Shaping a minibinder for a DUF2795 domain-containing protein

The target came from a DUF2795 domain-containing protein of Actinomycetota: MAMTYNLDNVIDGLSYPASGNDIIKALEDRNFPEDFMNEFKPMIKEKNFNSADDLHGWLSDNLTTHMAGLLGGATVHDLITRAKKTA

The starting design was a minibinder of 72 residues: SLEEEVARLLLIQIEAIKTGDLEAFRNASEELMKLMSSRLSEKKKKIFSSFVEVAEFVVRYQKRLLEKAAEN

Predicted structure:
């Protein structure tokens, strides 16, 4: 059975401008695992977002880079970078 | 190689984010987990799954942006 967190209402419901700490609090309130939060907090804690569009853009830019590091380190990151240039 | 296959699947995820294609994103995420399940600790699997959940929000948000743009 697939479980789906609906972050849409949480993110849309924040008072903007929102800090990285506001996003961290929102995820902690939804019981995201502590091991994940230890990875995510350093990425976002000093950031500020003027809107949900701004947060969305930052997440789009940063999530897959971090997943690349988690799954295969610098080698995977380099392969993705090369593929983007030749595509 | 393993790294090339991981990169290929991550590129599919990146494209799914750009196009708002949640089904493509989920399929690539499942393939990544299958590929990596024997190589990741249980801790890292949970971390990866949580990043996938946040990225699914990004995909849904992108789809809403594309739908709103199409209304013009």
């Amino acid at each position: 059975m697939a479980m789906t967190y609906n972050l849409d209402n949480v993110i849309d419901g924040l008072s903007y401008p929102a800090s990285g700490n506001d996003i961290i609090k929102a995820l902690e309130d939804r019981n995201f695992p502590e091991d994940f939060m230890n990875e995510f907090k350093p990425m976002i804690k000093e950031k500020n977002f003027n809107s949900a569009d701004d947060l969305h853009g930052w997440l789009s830019d940063n999530l897959t880079t971090h997943m690349a590091g988690l799954l295969g380190g610098a080698t995977v990151h380099d392969l993705i970078t090369r593929a983007k240039k030749t595509a | 190689s393993l790294e090339e296959e991981v990169a290929r699947l991550l590129l599919i995820q990146i494209e799914a984010i750009k196009t708002g294609d949640l089904e493509a994103f989920r399929n690539a995420s499942e393939e990544l987990m299958k590929l990596m399940s024997s190589r990741l600790s249980e801790k890292k699997k949970k971390i990866f799954s949580s990043f996938v959940e946040v990225a699914e929000f990004v995909v849904r948000y992108q789809k809403r942006l594309l739908e709103k743009a199409a209304e013009n």

The site was mostly helical. The binder's third helix ran across hydrophobic target residues, including F36, L59, L63 and M67, toward the target's H56 and acidic D8, D12 and D53. Its first two helices covered a patch around target L71, V76 and I80. All structures and binding outcomes here were computed, and none was tested by experiment. Mutations always refer to the binder.

We begin with S38G+S49A+E53A+Q62E. Neither serine had a steady partner, while E53 lay against target Y5 and Q62 against target H56. Predicted binding was reduced. Although E62 formed a hydrogen bond to target H56, A53 only grazed Y5. That looser contact may have mattered, as may placing a flexible glycine in a helix.

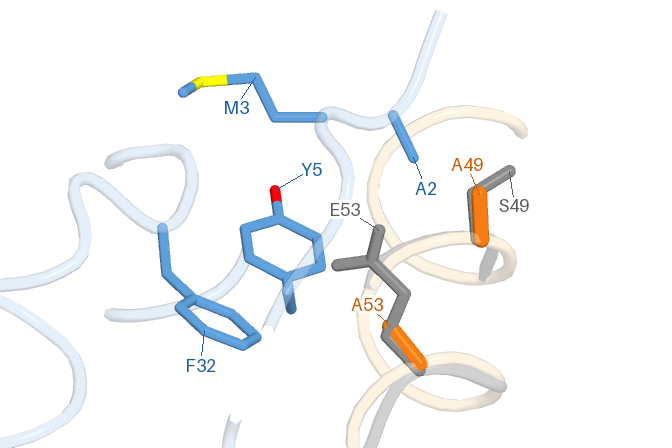
E53A and S49A near target Y5 and F32, with old side chains in gray, new ones in orange and target residues in blue. Throughout, dashed lines are the polar contacts of just the one model drawn; only those that persist from model to model count as bonds in the text.

In I47F+E53Q+V54A+R60Q, the original isoleucine touched target D35 and E39, the glutamate Y5, and the valine F32, F36, L59 and L63, while the arginine formed a salt bridge with D8. This candidate was predicted to weaken binding greatly. F47 added target L70, but A54 kept only F36 and Q60 had no lasting partner. Hollowing out a hydrophobic contact and removing a charge pair were both plausible causes.

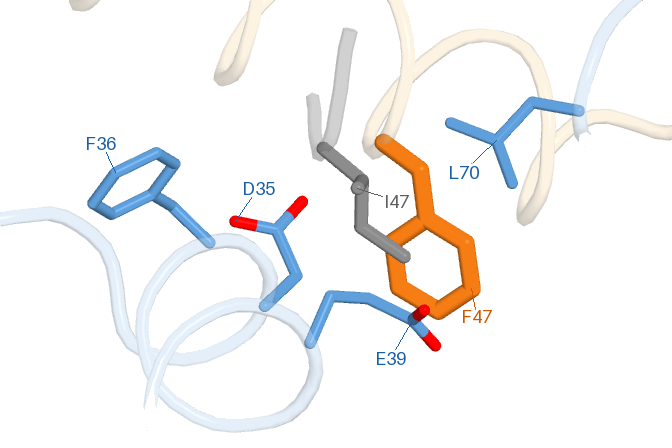
I47F beside target D35, F36, E39 and L70.

A7E put a charge where alanine had rested on target L79. Predicted binding was unchanged. The glutamate found no steady partner, and binder L11 lost target I80 and A83, suggesting that these contacts contributed little.

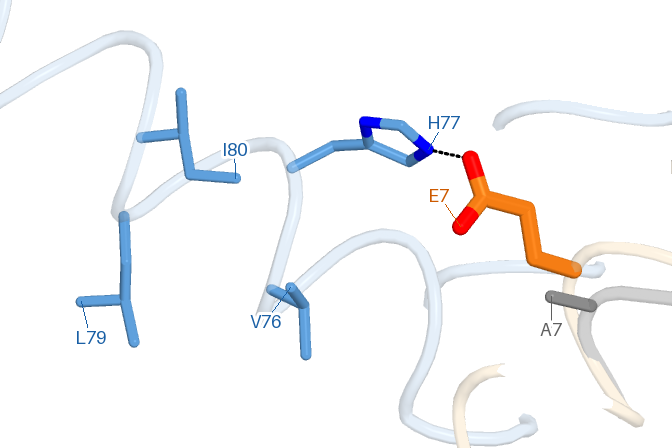
A7E with target V76, H77, L79 and I80.

Y61A removed a ring that lay against target A52, D53 and H56 and hydrogen-bonded to D53. The predicted effect was neutral. Alanine retained only H56, so the tyrosine's hydrogen bonds were apparently dispensable.

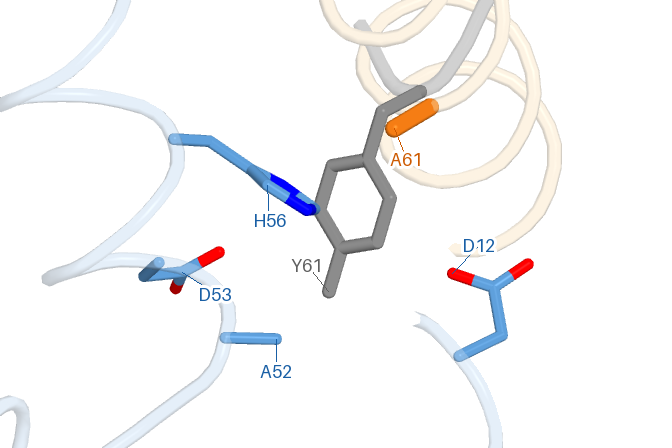
Y61A with target D12, A52, D53 and H56.

F51W enlarged a ring nestled among target F36, E39, M43, L63, H66 and M67. Affinity was expected to stay about the same. Tryptophan exchanged E39 for F40 and kept the rest, as though the pocket had room for either aromatic side chain.

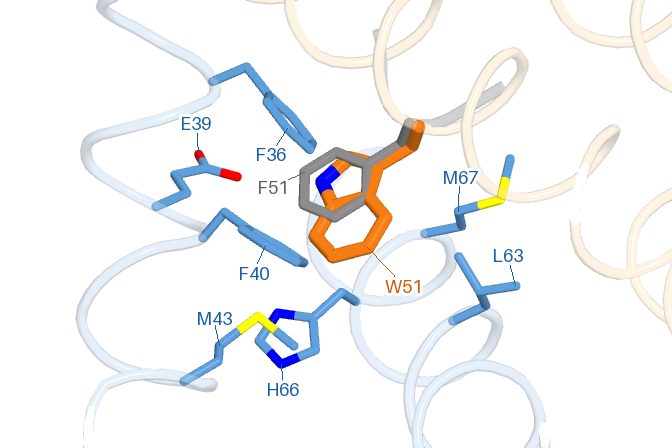
F51W among target F36, F40, M43, L63, H66 and M67.

E3A shortened a side chain that leaned on target T75 and V76. This left predicted binding unchanged. Alanine merely brushed that surface, which suggested that the tip of the first helix supplied little grip.

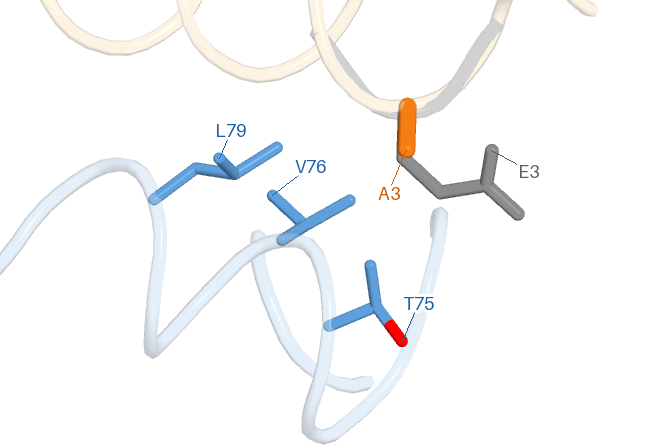
E3A near target T75, V76 and L79.

K44V+E53T+F57L+Q62K replaced a lysine touching target L70, a glutamate on Y5, a phenylalanine across L7, D8, I11 and L59, and a glutamine on H56. Together they had a neutral predicted effect. V44 and K62 hardly reached the target, but T53 found target F32 and L57 met L7 and V10. New packing may have offset what was lost.

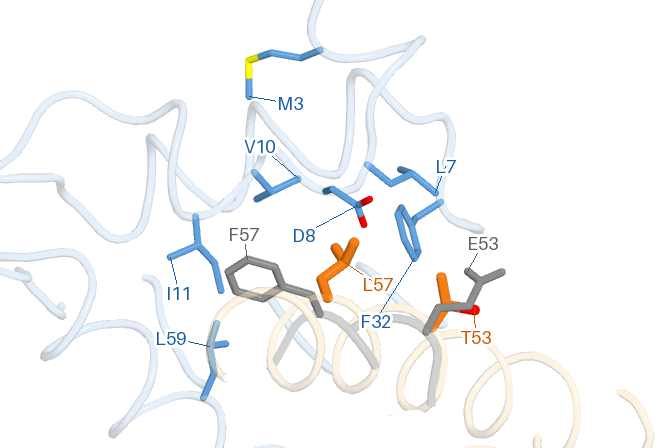
F57L and E53T with target L7, V10, I11 and F32.

Y61M offered a flexible, nonpolar chain in place of the tyrosine on target A52, D53 and H56. Predicted binding stayed level. Methionine settled against target A52, L55 and H56, again suggesting that the hydrogen bonds to D53 could be spared.

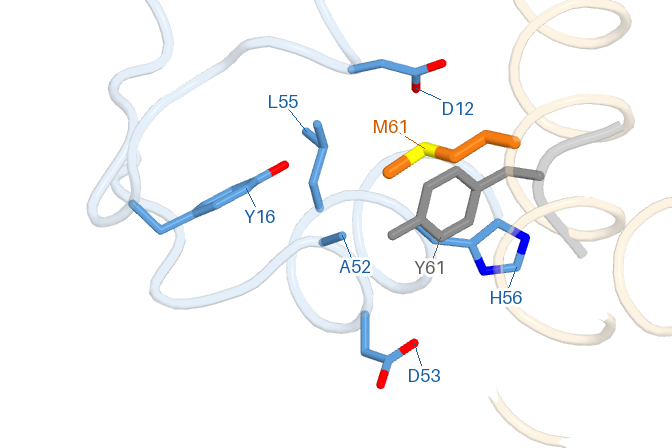
Y61M beside target A52, D53, L55 and H56.

Next came L11M+I17V+V58I+Y61M. Binder L11 had touched target I80 and A83, and I17 had skimmed S60 and T64. V58 had met target H56, L59 and S60, with a backbone hydrogen bond to H56, and Y61 had covered A52, D53 and H56. The predicted effect was strongly negative. M11 added target K84, V17 reached H56 and M61 lay on I11 and H56, while I58 lost S60 and the backbone bond. Since Y61M alone was neutral, the other mutations or their combination probably did the harm, perhaps through crowding at position 58.

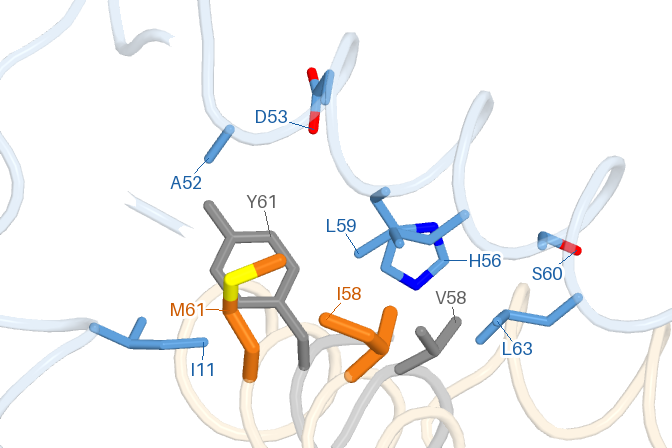
Y61M and V58I with target I11, H56, L59 and S60.

Before E3P+L11K+L32F+S50K, the glutamate contacted target T75 and V76, the first leucine I80 and A83, the second L71, and the serine F36. The candidate was expected to reduce affinity. K50 added target F32 and P33, and the new phenylalanine kept L71, but P3 and K11 made only glancing contact. Binder A7 lost target L79 and L10 lost I80, so a broader loosening of the first helix may have been responsible.

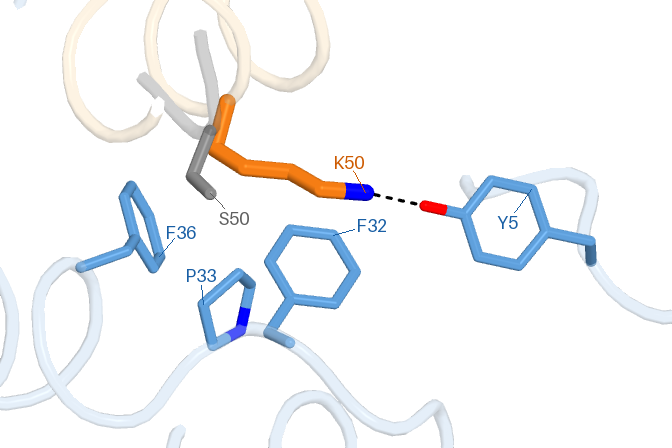
S50K near target Y5, F32, P33 and F36.

Y61W, still on the starting sequence, put a larger ring where tyrosine met target A52, D53 and H56. Predicted binding was improved, and this became the working design. Tryptophan gave up D53 but spanned target I11, A52, L55 and H56. Its broad, rigid face probably covered this partly hydrophobic patch more fully than tyrosine, alanine or methionine had.

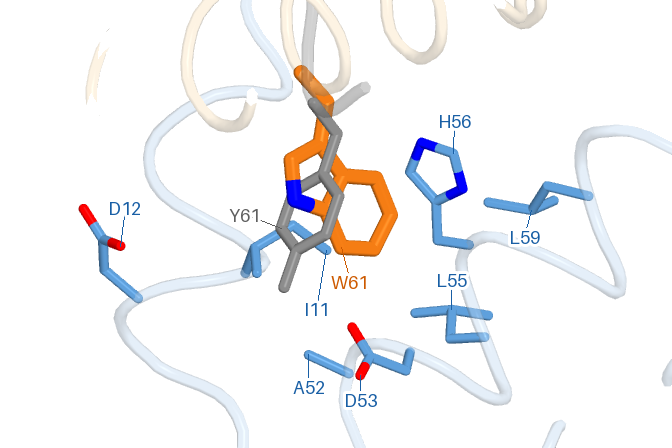
Y61W with target I11, A52, L55 and H56.

L10A+F48L+F51Y+E53G altered a leucine on target A68, L71 and I80, a phenylalanine on M67 and L71, the ring in the pocket around M43, and a glutamate now without a steady partner. It was predicted to weaken binding. A10 kept only target I80, L48 retained its partners, and G53 scarcely made contact. Y51 hydrogen-bonded to target H66 but lost E39 and F40. Reduced packing and a glycine within the helix could each have contributed.

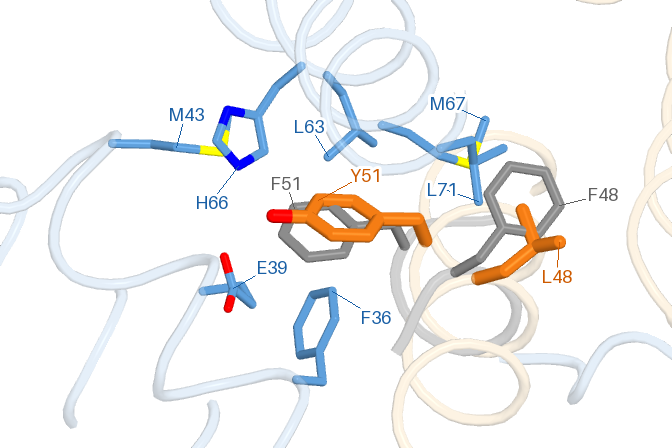
F51Y and F48L among target F36, M43, H66, M67 and L71.

F48Y+S50E+E53F+W61R changed the phenylalanine on target M67 and L71, the serine on F36, the unengaged glutamate, and the tryptophan on I11, A52, L55 and H56. The predicted effect was positive, and all four mutations were carried forward. R61 kept target I11 and H56, hydrogen-bonded to the latter, and formed salt bridges with D12 and D53. F53 covered target M3 and Y5, Y48 kept the same partners, and E50 added P33 despite approaching the like-charged D35. Arginine seemed well suited to a nonpolar patch rimmed with acids, although its contribution was not isolated.

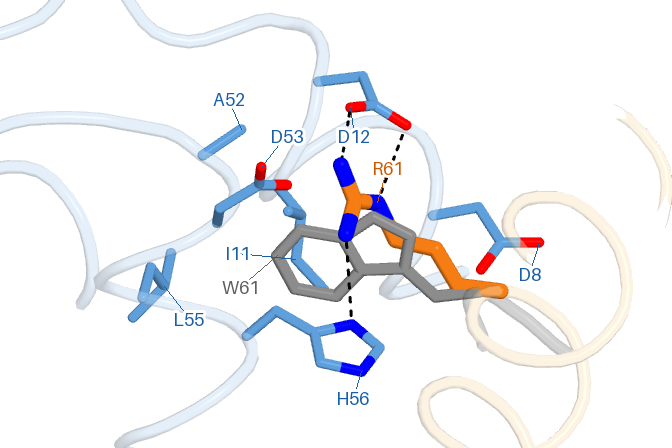
W61R with target D8, I11, D12, D53 and H56.

In L11Y+V52L+F57V+R61T, the outgoing leucine touched target A83 and K84, the valine M67, and the phenylalanine N6 and L7, while the arginine bridged to D12 and D53. Predicted binding fell. Y11 met target A83 and A87, L52 kept M67, and V57 kept only L7. T61 still touched target I11 and H56 but could form no salt bridges, a likely part of the cost.

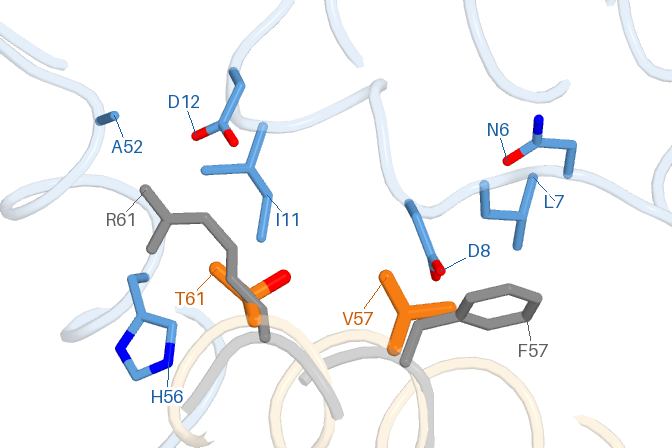
R61T and F57V with target N6, L7, I11, D12 and H56.

I17V+F53L+R61Y+Q62E replaced an isoleucine skimming target S60 and T64, the ring on M3 and Y5, the same bridging arginine, and a glutamine hydrogen-bonded to H56. These mutations were expected to reduce affinity. V17 touched target S60, L53 lost M3, and E62 met H56 without the hydrogen bond. Y61 hydrogen-bonded to target D12, perhaps a poor substitute for arginine's charge pairing.

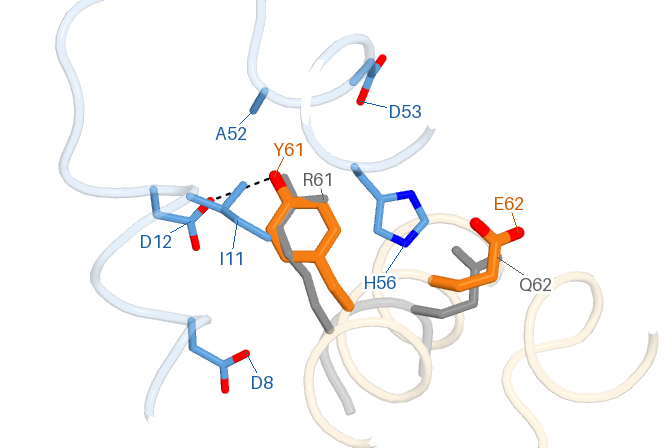
R61Y and Q62E near target I11, D12, D53 and H56.

A7E returned on the newer working design, where alanine still rested on target L79. Predicted binding was unchanged. This time glutamate kept that contact, so the position seemed tolerant whether or not the contact survived.

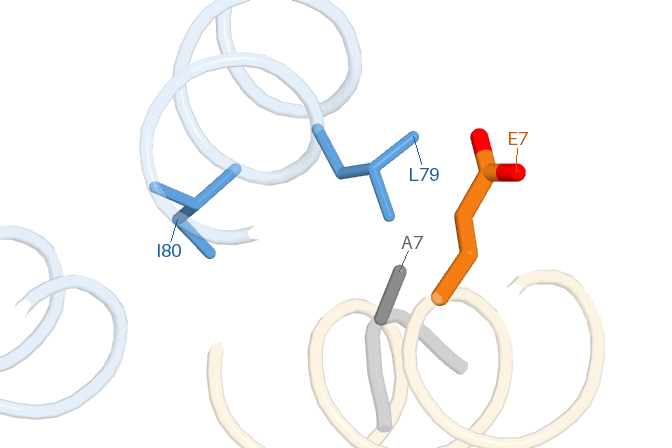
A7E beside target L79 and I80.

L32F+Y48F+E50L+L65M involved a leucine on target L71, a tyrosine on M67 and L71, a glutamate on P33 and F36, and a leucine just reaching D53 and H56. Here the predicted effect was negative. L50 kept its partners and M65 settled on target H56, but the new rings at 32 and 48 left target L71 for A68 and L70, respectively. Disturbed packing around L71 was one possible explanation.

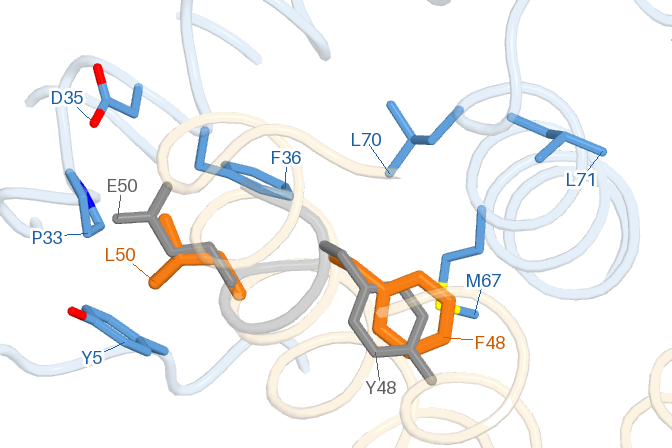
E50L and Y48F with target P33, F36, M67, L70 and L71.

E4P changed a residue with no stable target contact. Expected affinity held steady. Proline made no lasting contact either, and was probably tolerated because a helix's first turn accommodates it more easily than the middle does.

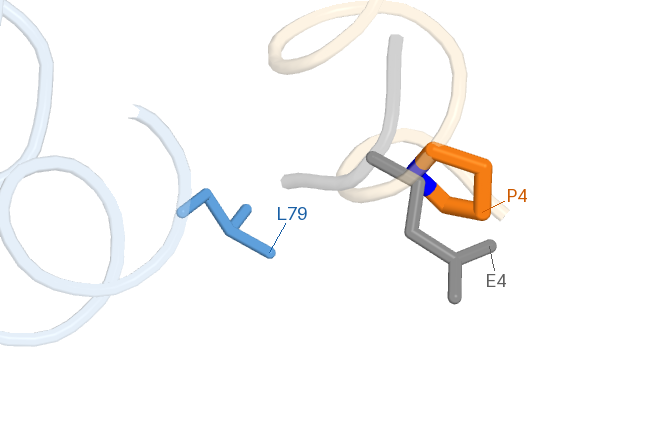
E4P with target L79.

E3P+F57Q+L66K+A69K replaced a glutamate on target L79, the phenylalanine on N6 and L7, and two residues without steady partners. The candidate was predicted to strengthen binding and became the working design. Q57 preserved the ring's contacts and added hydrogen bonds to the backbone of target Y5 and L7. P3 only grazed target L79, and neither lysine engaged. The glutamine's amide offered the most direct explanation, although indirect effects of the other mutations could not be excluded.

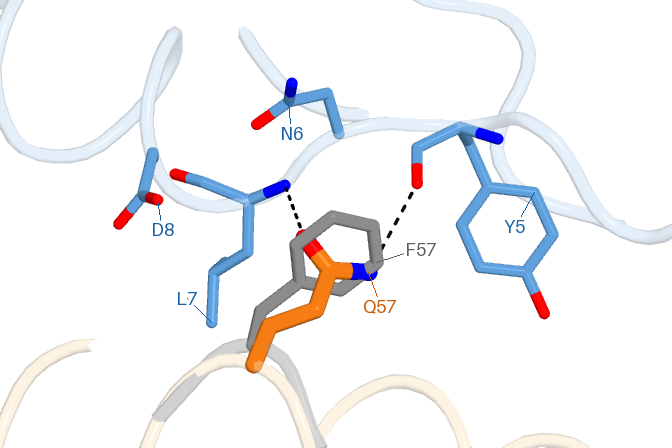
F57Q alongside target Y5, N6, L7 and D8.

That candidate was the best overall, with predicted binding greatly improved over the start. It carried E3P+F48Y+S50E+E53F+F57Q+Y61R+L66K+A69K, giving this sequence: SLPEEVARLLLIQIEAIKTGDLEAFRNASEELMKLMSSRLSEKKKKIYSEFVFVAEQVVRRQKRLKEKKAEN

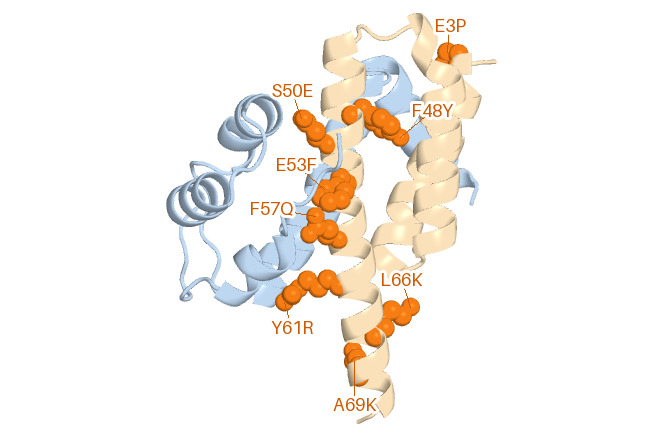
The whole final complex, with the target in pale blue, the binder in pale orange and side chains that differ from the start as orange spheres.

So what did this target want? The predictions favored a hydrophobic center on the binder's third helix: phenylalanine or tryptophan at 51, and valines at 54 and 58, against the target surface around F36, L59 and L63. Binder L10, L32, M36 and an aromatic residue at 48 covered the neighboring patch around target A68 and L71.

Around that center, the predictions favored matching the local chemistry. At binder position 61, tryptophan gave the only gain traced to a single mutation, while arginine featured in the best design, where it paired with target D8 and D12. That design also placed a ring at 53 against target M3 and Y5, a glutamine at 57 against the target backbone, and another at 62 on target H56. Binder positions 3, 4 and 7 tolerated the substitutions tried singly.

The predictions disfavored combinations that shrank binder L10 or V54, enlarged L32 or V58, replaced L11 or R61, put glutamate at 62, or introduced glycine into a helix. Each of those changes came with others, so they remained cautions rather than individually established causes.